Q: The target is a YCII-related domain-containing protein from Bacillales.

Target sequence: MEQLEFLAIGKAKRENWLATMTPEEKAIMGKHLEYVRQMYAEGKVVLSGPCLDGAYGIIIYKAESAEDAQKFFENDPAVQTGVMDVELHPFKVGVMEGR

Starting minibinder sequence: SRDELRRHIRRMRTAAREIAKEVAEENGLDLDVADADFDLWLYNVLQHIEKHPKDSDDQILNLAMDILMFVLDGIGFSRKLSNEILKRLRKAMQ

A model of the two together, with the target as the first chain:
Amino acid sequence: MEQLEFLAIGKAKRENWLATMTPEEKAIMGKHLEYVRQMYAEGKVVLSGPCLDGAYGIIIYKAESAEDAQKFFENDPAVQTGVMDVELHPFKVGVMEGR
Amino acid sequence: SRDELRRHIRRMRTAAREIAKEVAEENGLDLDVADADFDLWLYNVLQHIEKHPKDSDDQILNLAMDILMFVLDGIGFSRKLSNEILKRLRKAMQ
Repeated sequence: MEQLEFLAIGKAKRENWLATMTPEEKAIMGKHLEYVRQMYAEGKVVLSGPCLDGAYGIIIYKAESAEDAQKFFENDPAVQTGVMDVELHPFKVGVMEGR
Repeated sequence: SRDELRRHIRRMRTAAREIAKEVAEENGLDLDVADADFDLWLYNVLQHIEKHPKDSDDQILNLAMDILMFVLDGIGFSRKLSNEILKRLRKAMQ
């Protein structure tokens, strides 16, 4: 069974979020980063990273199905807490270094 | 003043990279602690200062530390070690 790819996007819910994050929001983002690293170690993430200007962050998931990708997406603490506006989309990596 | 803040941020860039290198070495980590990552950090903080003239110095410094956390994560530091780097940086910048 071939792996499918999905783009998860997380966007700030308010203006100037990076300068104004609360300690609670920072803690949630820390748990989010730990989740992403765990998923990468399990072979379920192609790449992830934030826009350093705070515009958004992305995760490219690998999954055997849309259902699995949705579960990976929904298990993310940033998604569960609603700290960010989030979207999940079918995706296809076209060009990537080392492929 | 904003000039003093910009100078402070530039000093933070140098200190942050040196501390990150020290922490990586202390923990036996083979991480690429590249100048380019900290230059990009500096660029983004300075751009924020220009675009948000009404933000306080404390808000700017908070943002600078938050962006640095993302940079350190991207380099490969654990959250624990990233927090240690930020702690040392705060002390160094007193």

A: All structures and changes in binding described here are predictions, not measurements.

Q: What does the substitution H48E do to the binder?

A: Predicted binding is weaker, so the starting design remains the parent, the best so far and the basis for the next mutant. H48, in binder helix 2, hydrogen-bonds to target N16. Glutamate may be a poorer partner there, but the mutant cannot be placed reliably on the target, so its contacts are unknown.

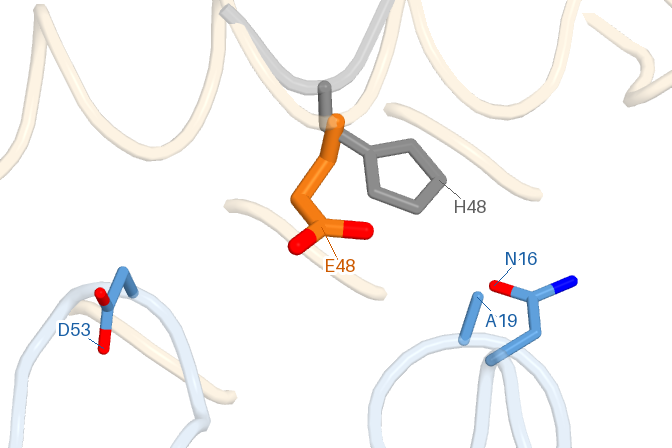
H48E beside target N16, A19 and D53, with the old side chain gray, the new one orange and target residues blue. Throughout, dashed lines are the polar contacts of just the one model drawn; the discussion ignores those that don't recur across predictions.

Q: What about I67A, in helix 3?

A: It is computed to be unfavorable and is dropped. Binder I67 rests against target L52, a pairing of nonpolar side chains. Alanine probably leaves that space underfilled, although there is no dependable model of the mutant complex to confirm it.

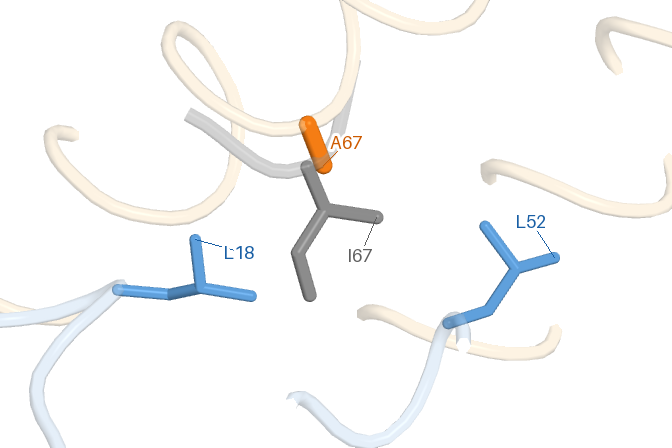
I67A with target L18 and L52.

Q: And L63A, a turn earlier on that helix?

A: Predicted binding is much stronger, and this mutant becomes the parent. Alanine still touches target L18 and A19, as leucine does, but the surroundings adjust. Binder H52 now lies against target N16, binder N62 against target A19, and binder D66 against target L18. Meanwhile, binder H48 loses its hydrogen bond to target N16, and binder I67 leaves target L52. The smaller side chain plausibly lets the helix settle more closely onto the target.

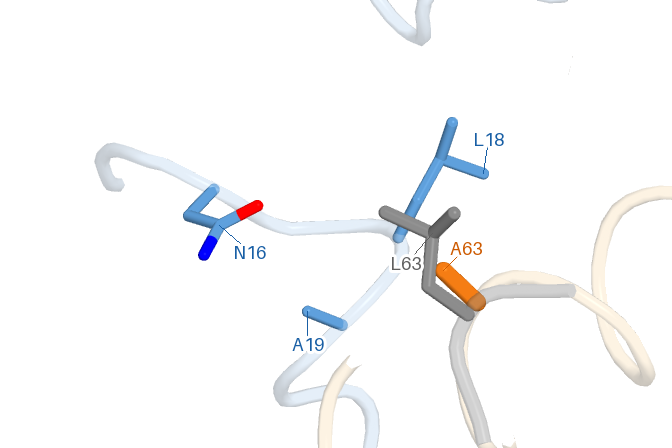
L63A with target N16, L18 and A19.

Q: How does R79N fare?

A: This substitution is computed to be favorable and is carried forward with L63A. In binder helix 4, arginine lies against target G30 and E34, forms a salt bridge with E34 and hydrogen-bonds to the backbone of target A27. Asparagine keeps only the packing with G30 and E34. Losing polar contacts does not explain a gain, though a shorter, less flexible side chain may be easier to accommodate against this target helix.

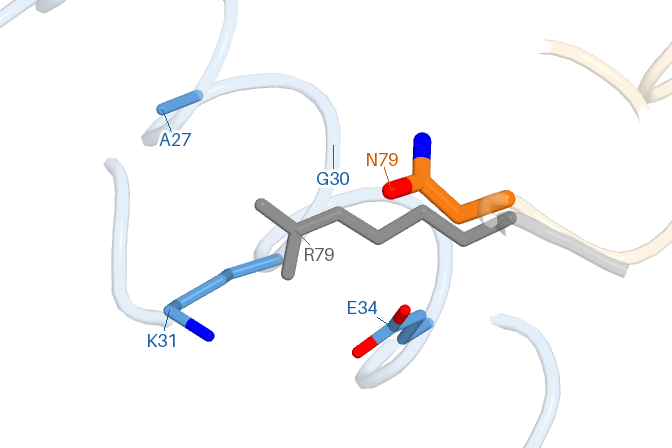
R79N with target A27, G30, K31 and E34.

Q: What happens with Q59L?

A: Predicted binding is about the same, and the parent stays. Q59, in binder helix 3, only grazes target A19 and T20. Leucine makes fuller contact with A19, but binder N62 loses its hydrogen bond to the backbone of target M21. The gain and the loss may cancel.

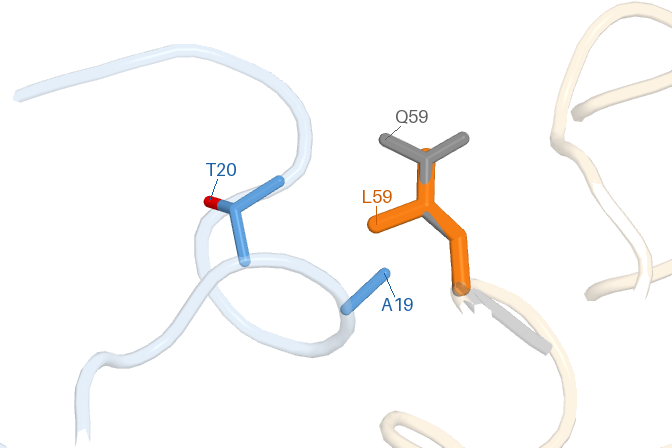
Q59L with target A19 and T20.

Q: And K21L, in binder helix 1?

A: It is computed to be roughly neutral and is not kept. Neither lysine nor leucine makes a lasting contact with the target, so exchanging a charge for a nonpolar group here presumably has little bearing on the interface.

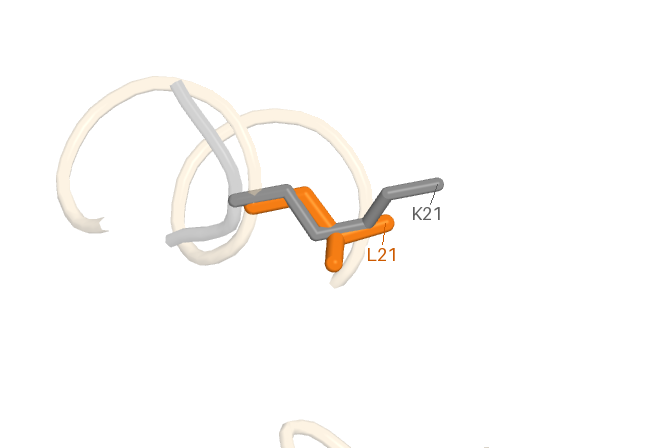
K21L, with no target residue near enough to be drawn.

Q: What does F77D do?

A: The mutant has weaker predicted binding, so phenylalanine stays. Either residue, in this binder loop, only brushes target R37, and aspartate forms no salt bridge with it despite the opposite charge. Elsewhere, binder F70 gains contact with target L18, and binder V71 with target L52. These contacts do not account for the decline; perhaps phenylalanine helps to hold the binder's own loop in shape.

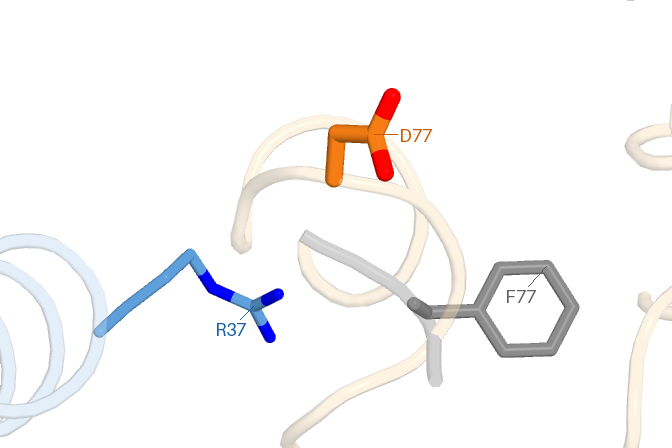
F77D near target R37, with the old binder laid onto the new pose.

Q: How about I67K?

A: It is computed to be strongly unfavorable and is discarded. In the current parent, binder I67 sits against target L18, while the lysine mutant has no trustworthy bound arrangement. Burying a charge beside a leucine is likely to be costly. Together with I67A, this suggests that the position needs both bulk and nonpolar character.

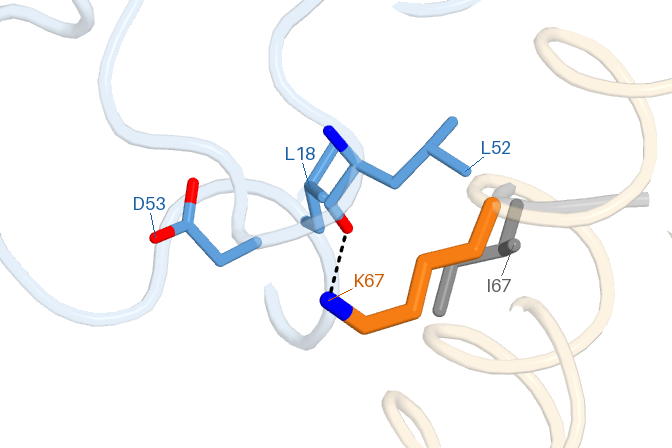
I67K with target L18, L52 and D53.

Q: What comes of N44I, in helix 2?

A: Predicted binding is much weaker, and the parent keeps asparagine. Both side chains lie against target L52, so the contacts leave the drop unexplained. A nonpolar neighbor on the target is evidently no guarantee that a more nonpolar binder residue will help.

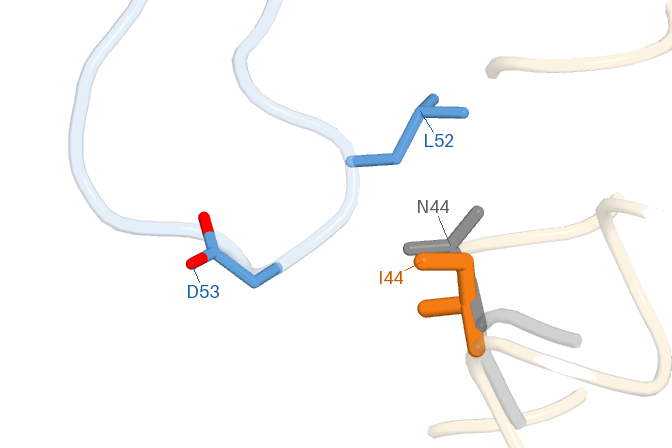
N44I with target L52 and D53.

Q: What does Q59E change?

A: There is little change in predicted binding, and it is not adopted. Glutamate skims target A19 and T20 just as glutamine does, which suggests that the position is too peripheral for its charge to matter. The backbone of binder F77 picks up a hydrogen bond to target R37, with no evident benefit.

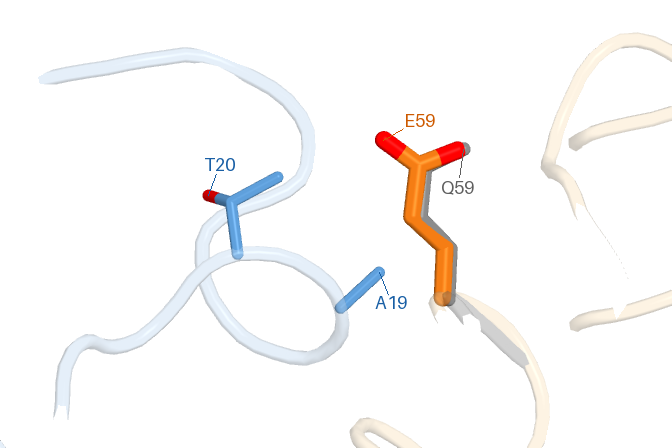
Q59E with target A19 and T20.

Q: And D55H, in the loop before helix 3?

A: This one is computed to be highly unfavorable, so D55 stays. The aspartate hydrogen-bonds to target N16, whereas histidine hardly reaches target N16 and A19. Other contacts go too: binder H52 with target N16, binder A63 with target A19, and binder F70 with target L33. Binder N62 does gain a hydrogen bond to the backbone of target L18. The spread of the losses suggests that the short hydrogen-bond acceptor helps to position both the loop and the helix that follows.

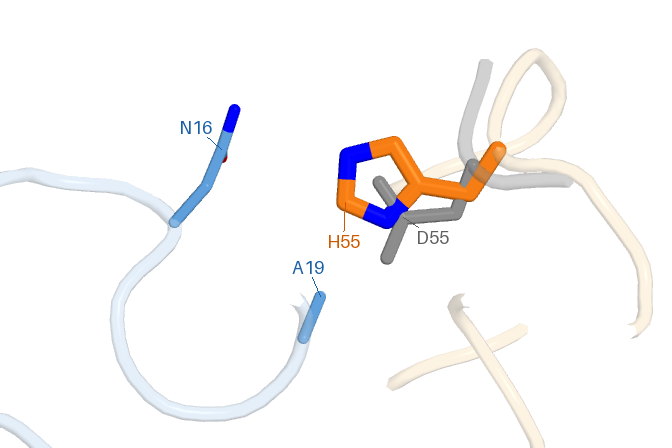
D55H with target N16 and A19.

Q: What is the effect of M69W?

A: Predicted binding is essentially unchanged, and methionine is retained. M69, in binder helix 3, makes only glancing contact with target L33. Tryptophan spreads along the target helix over K26, M29, G30 and L33, while binder N62 trades a hydrogen bond to the backbone of target M21 for one to that of L18. Covering more surface brings no net gain, possibly because fitting the large ring has its own cost.

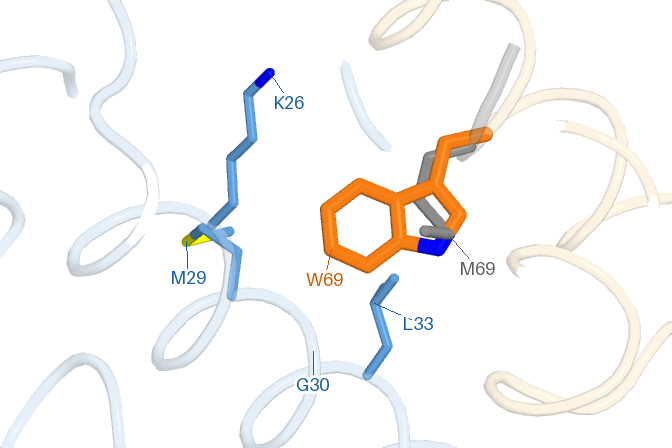
M69W with target K26, M29, G30 and L33.

Q: How does D66V compare with the parent?

A: Its predicted binding is stronger, and it joins L63A and R79N in the new parent. Aspartate, in binder helix 3, touches target M21 and forms a salt bridge with target K26. Valine gives up the charge pair and nestles among target L18, M21 and K26. In addition, binder N62 and the backbone of binder A63 gain hydrogen bonds to the backbone of target L18, and binder F70 reaches target M29. A likely reading is that leucine, methionine and the hydrocarbon stem of lysine form a largely nonpolar patch, which valine can cover without the cost of stripping water from a charge.

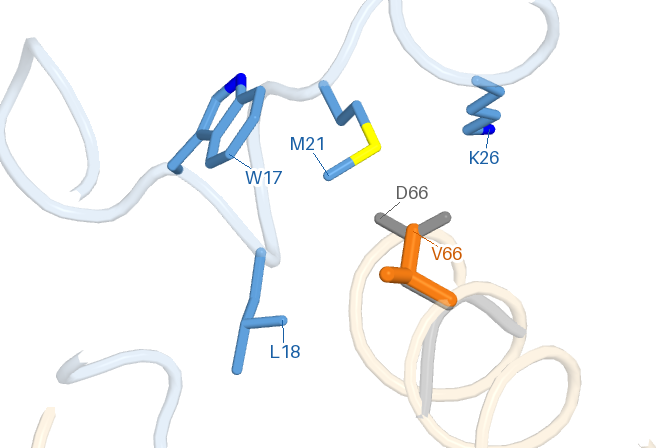
D66V with target W17, L18, M21 and K26.

Q: What about N79S?

A: It is computed to be about neutral, so asparagine remains. In this parent, binder N79 lies against target G30 and E34 and also hydrogen-bonds to E34. Serine preserves those interactions, adding a hydrogen bond to the G30 backbone and another from its own backbone to E34. Such bonds may gain little when they merely replace bonds to water.

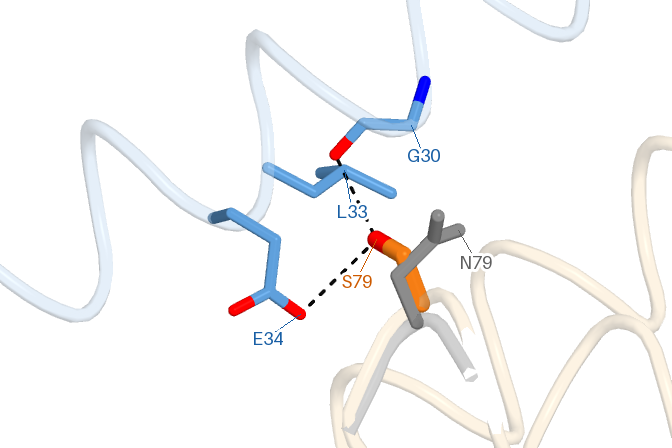
N79S with target G30, L33 and E34.

Q: What does Q59L do in the parent that carries V66?

A: Again predicted binding hardly moves, and the substitution is left out. Leucine turns glutamine's light touch on target A19 and T20 into firmer contact with A19, but binder N62 and A63 lose their hydrogen bonds to the backbone of target L18. In both parents, the extra packing seems to come at the expense of nearby hydrogen bonding.

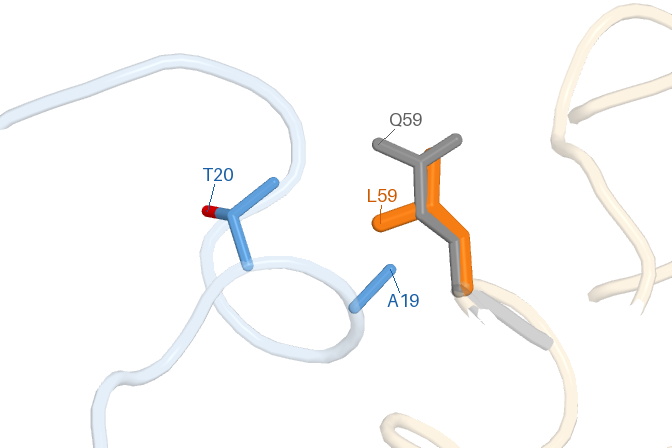
Q59L beside target A19 and T20.

Q: And N44V?

A: Predicted binding is on a par with the parent's, and N44 is kept. Valine maintains the contact with target L52, which binder I67 and V71 now touch as well. Since valine is nonpolar and branched like isoleucine, those traits alone cannot explain the N44I result. Isoleucine's extra carbon may be too much for the space, although the two mutants also have different parents.

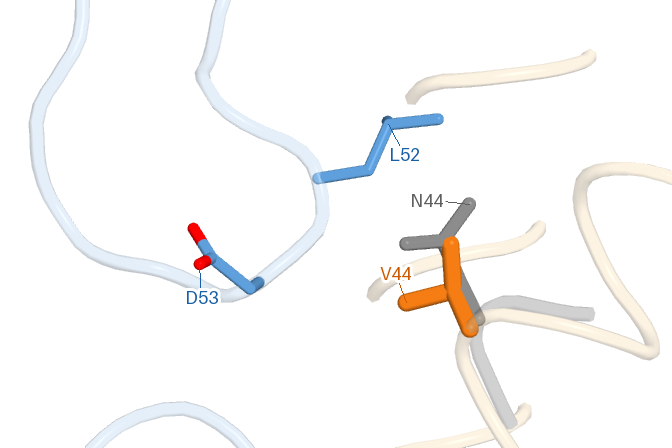
N44V with target L52 and D53.

Q: What happens with N62V?

A: The substitution is computed to be unfavorable and is set aside. From binder helix 3, N62 hydrogen-bonds to the target backbone at L18, A19 and M21, and to target K26, while resting against A19. Valine retains only the packing with A19. Its side chain cannot form hydrogen bonds, so it probably leaves those polar target groups without a partner.

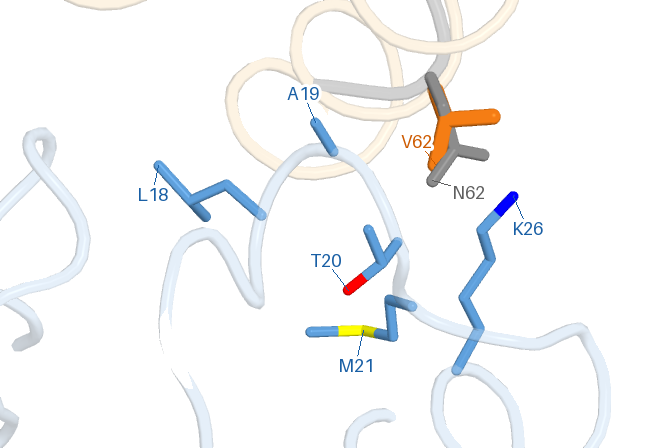
N62V with target L18, A19, T20, M21 and K26.

Q: How does G76Y fare?

A: It makes no appreciable difference to predicted binding, and the parent stands. Glycine, in the binder loop after helix 3, scarcely meets target R37, whereas tyrosine lies against it. That contact may be too peripheral to add much, or may be offset by the loss of glycine's backbone freedom.

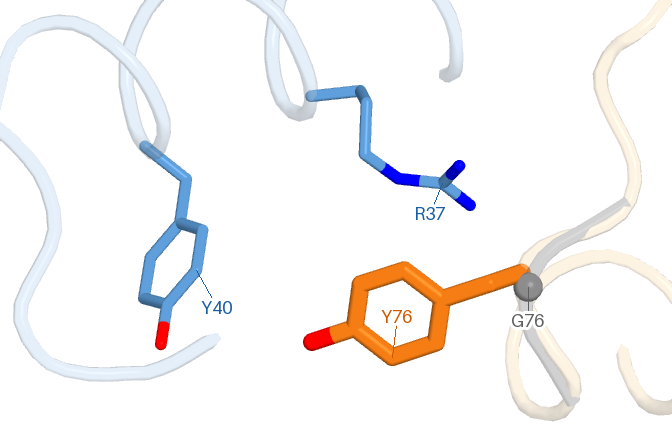
G76Y with target R37 and Y40.

Q: Which design comes out best overall?

A: The mutant combining L63A, D66V and R79N. Its predicted binding is much stronger than the starting design's, and its interface is modelled with confidence.

Its sequence: SRDELRRHIRRMRTAAREIAKEVAEENGLDLDVADADFDLWLYNVLQHIEKHPKDSDDQILNAAMVILMFVLDGIGFSNKLSNEILKRLRKAMQ

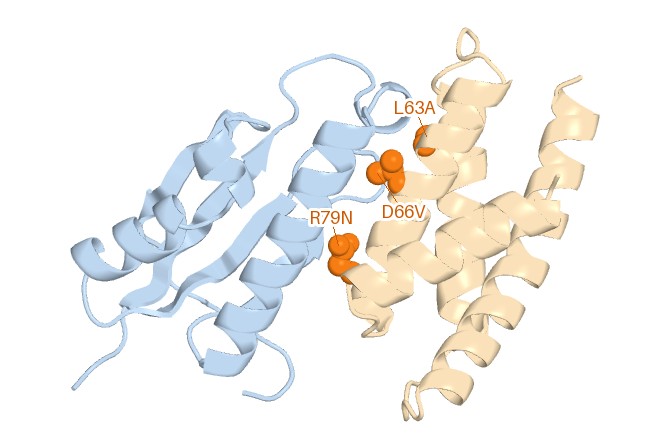
The whole final complex, with the target pale blue, the binder pale orange and the side chains that differ from the start as orange spheres.

Q: What does this target want from a binder?

A: The predictions favor an interface built around binder helix 3. It has asparagine at 62 to hydrogen-bond with the target backbone, a small residue at 63 against target L18 and A19, a compact nonpolar one at 66 among target L18, M21 and K26, and a larger nonpolar one at 67 beside target L18. Farther along, binder F70 meets target M29, L33 and P50, and binder D73 forms a salt bridge with target R37, though neither position is varied here.

Around that helix, the predictions favor aspartate at binder position 55 to bond with target N16, which binder H52 also touches, and a short polar residue, asparagine or serine, at 79 against target G30 and E34. Binder L40 and N44 cover target L52, with valine tolerated at 44.

They argue against shrinking or charging binder I67, removing the hydrogen bonds of N62 or D55, and placing isoleucine at 44, glutamate at 48 or aspartate at 77. Extra packing at the edges, from binder positions 59, 69 or 76, brings no predicted gain, so a close fit at the center appears to matter more than a wider footprint.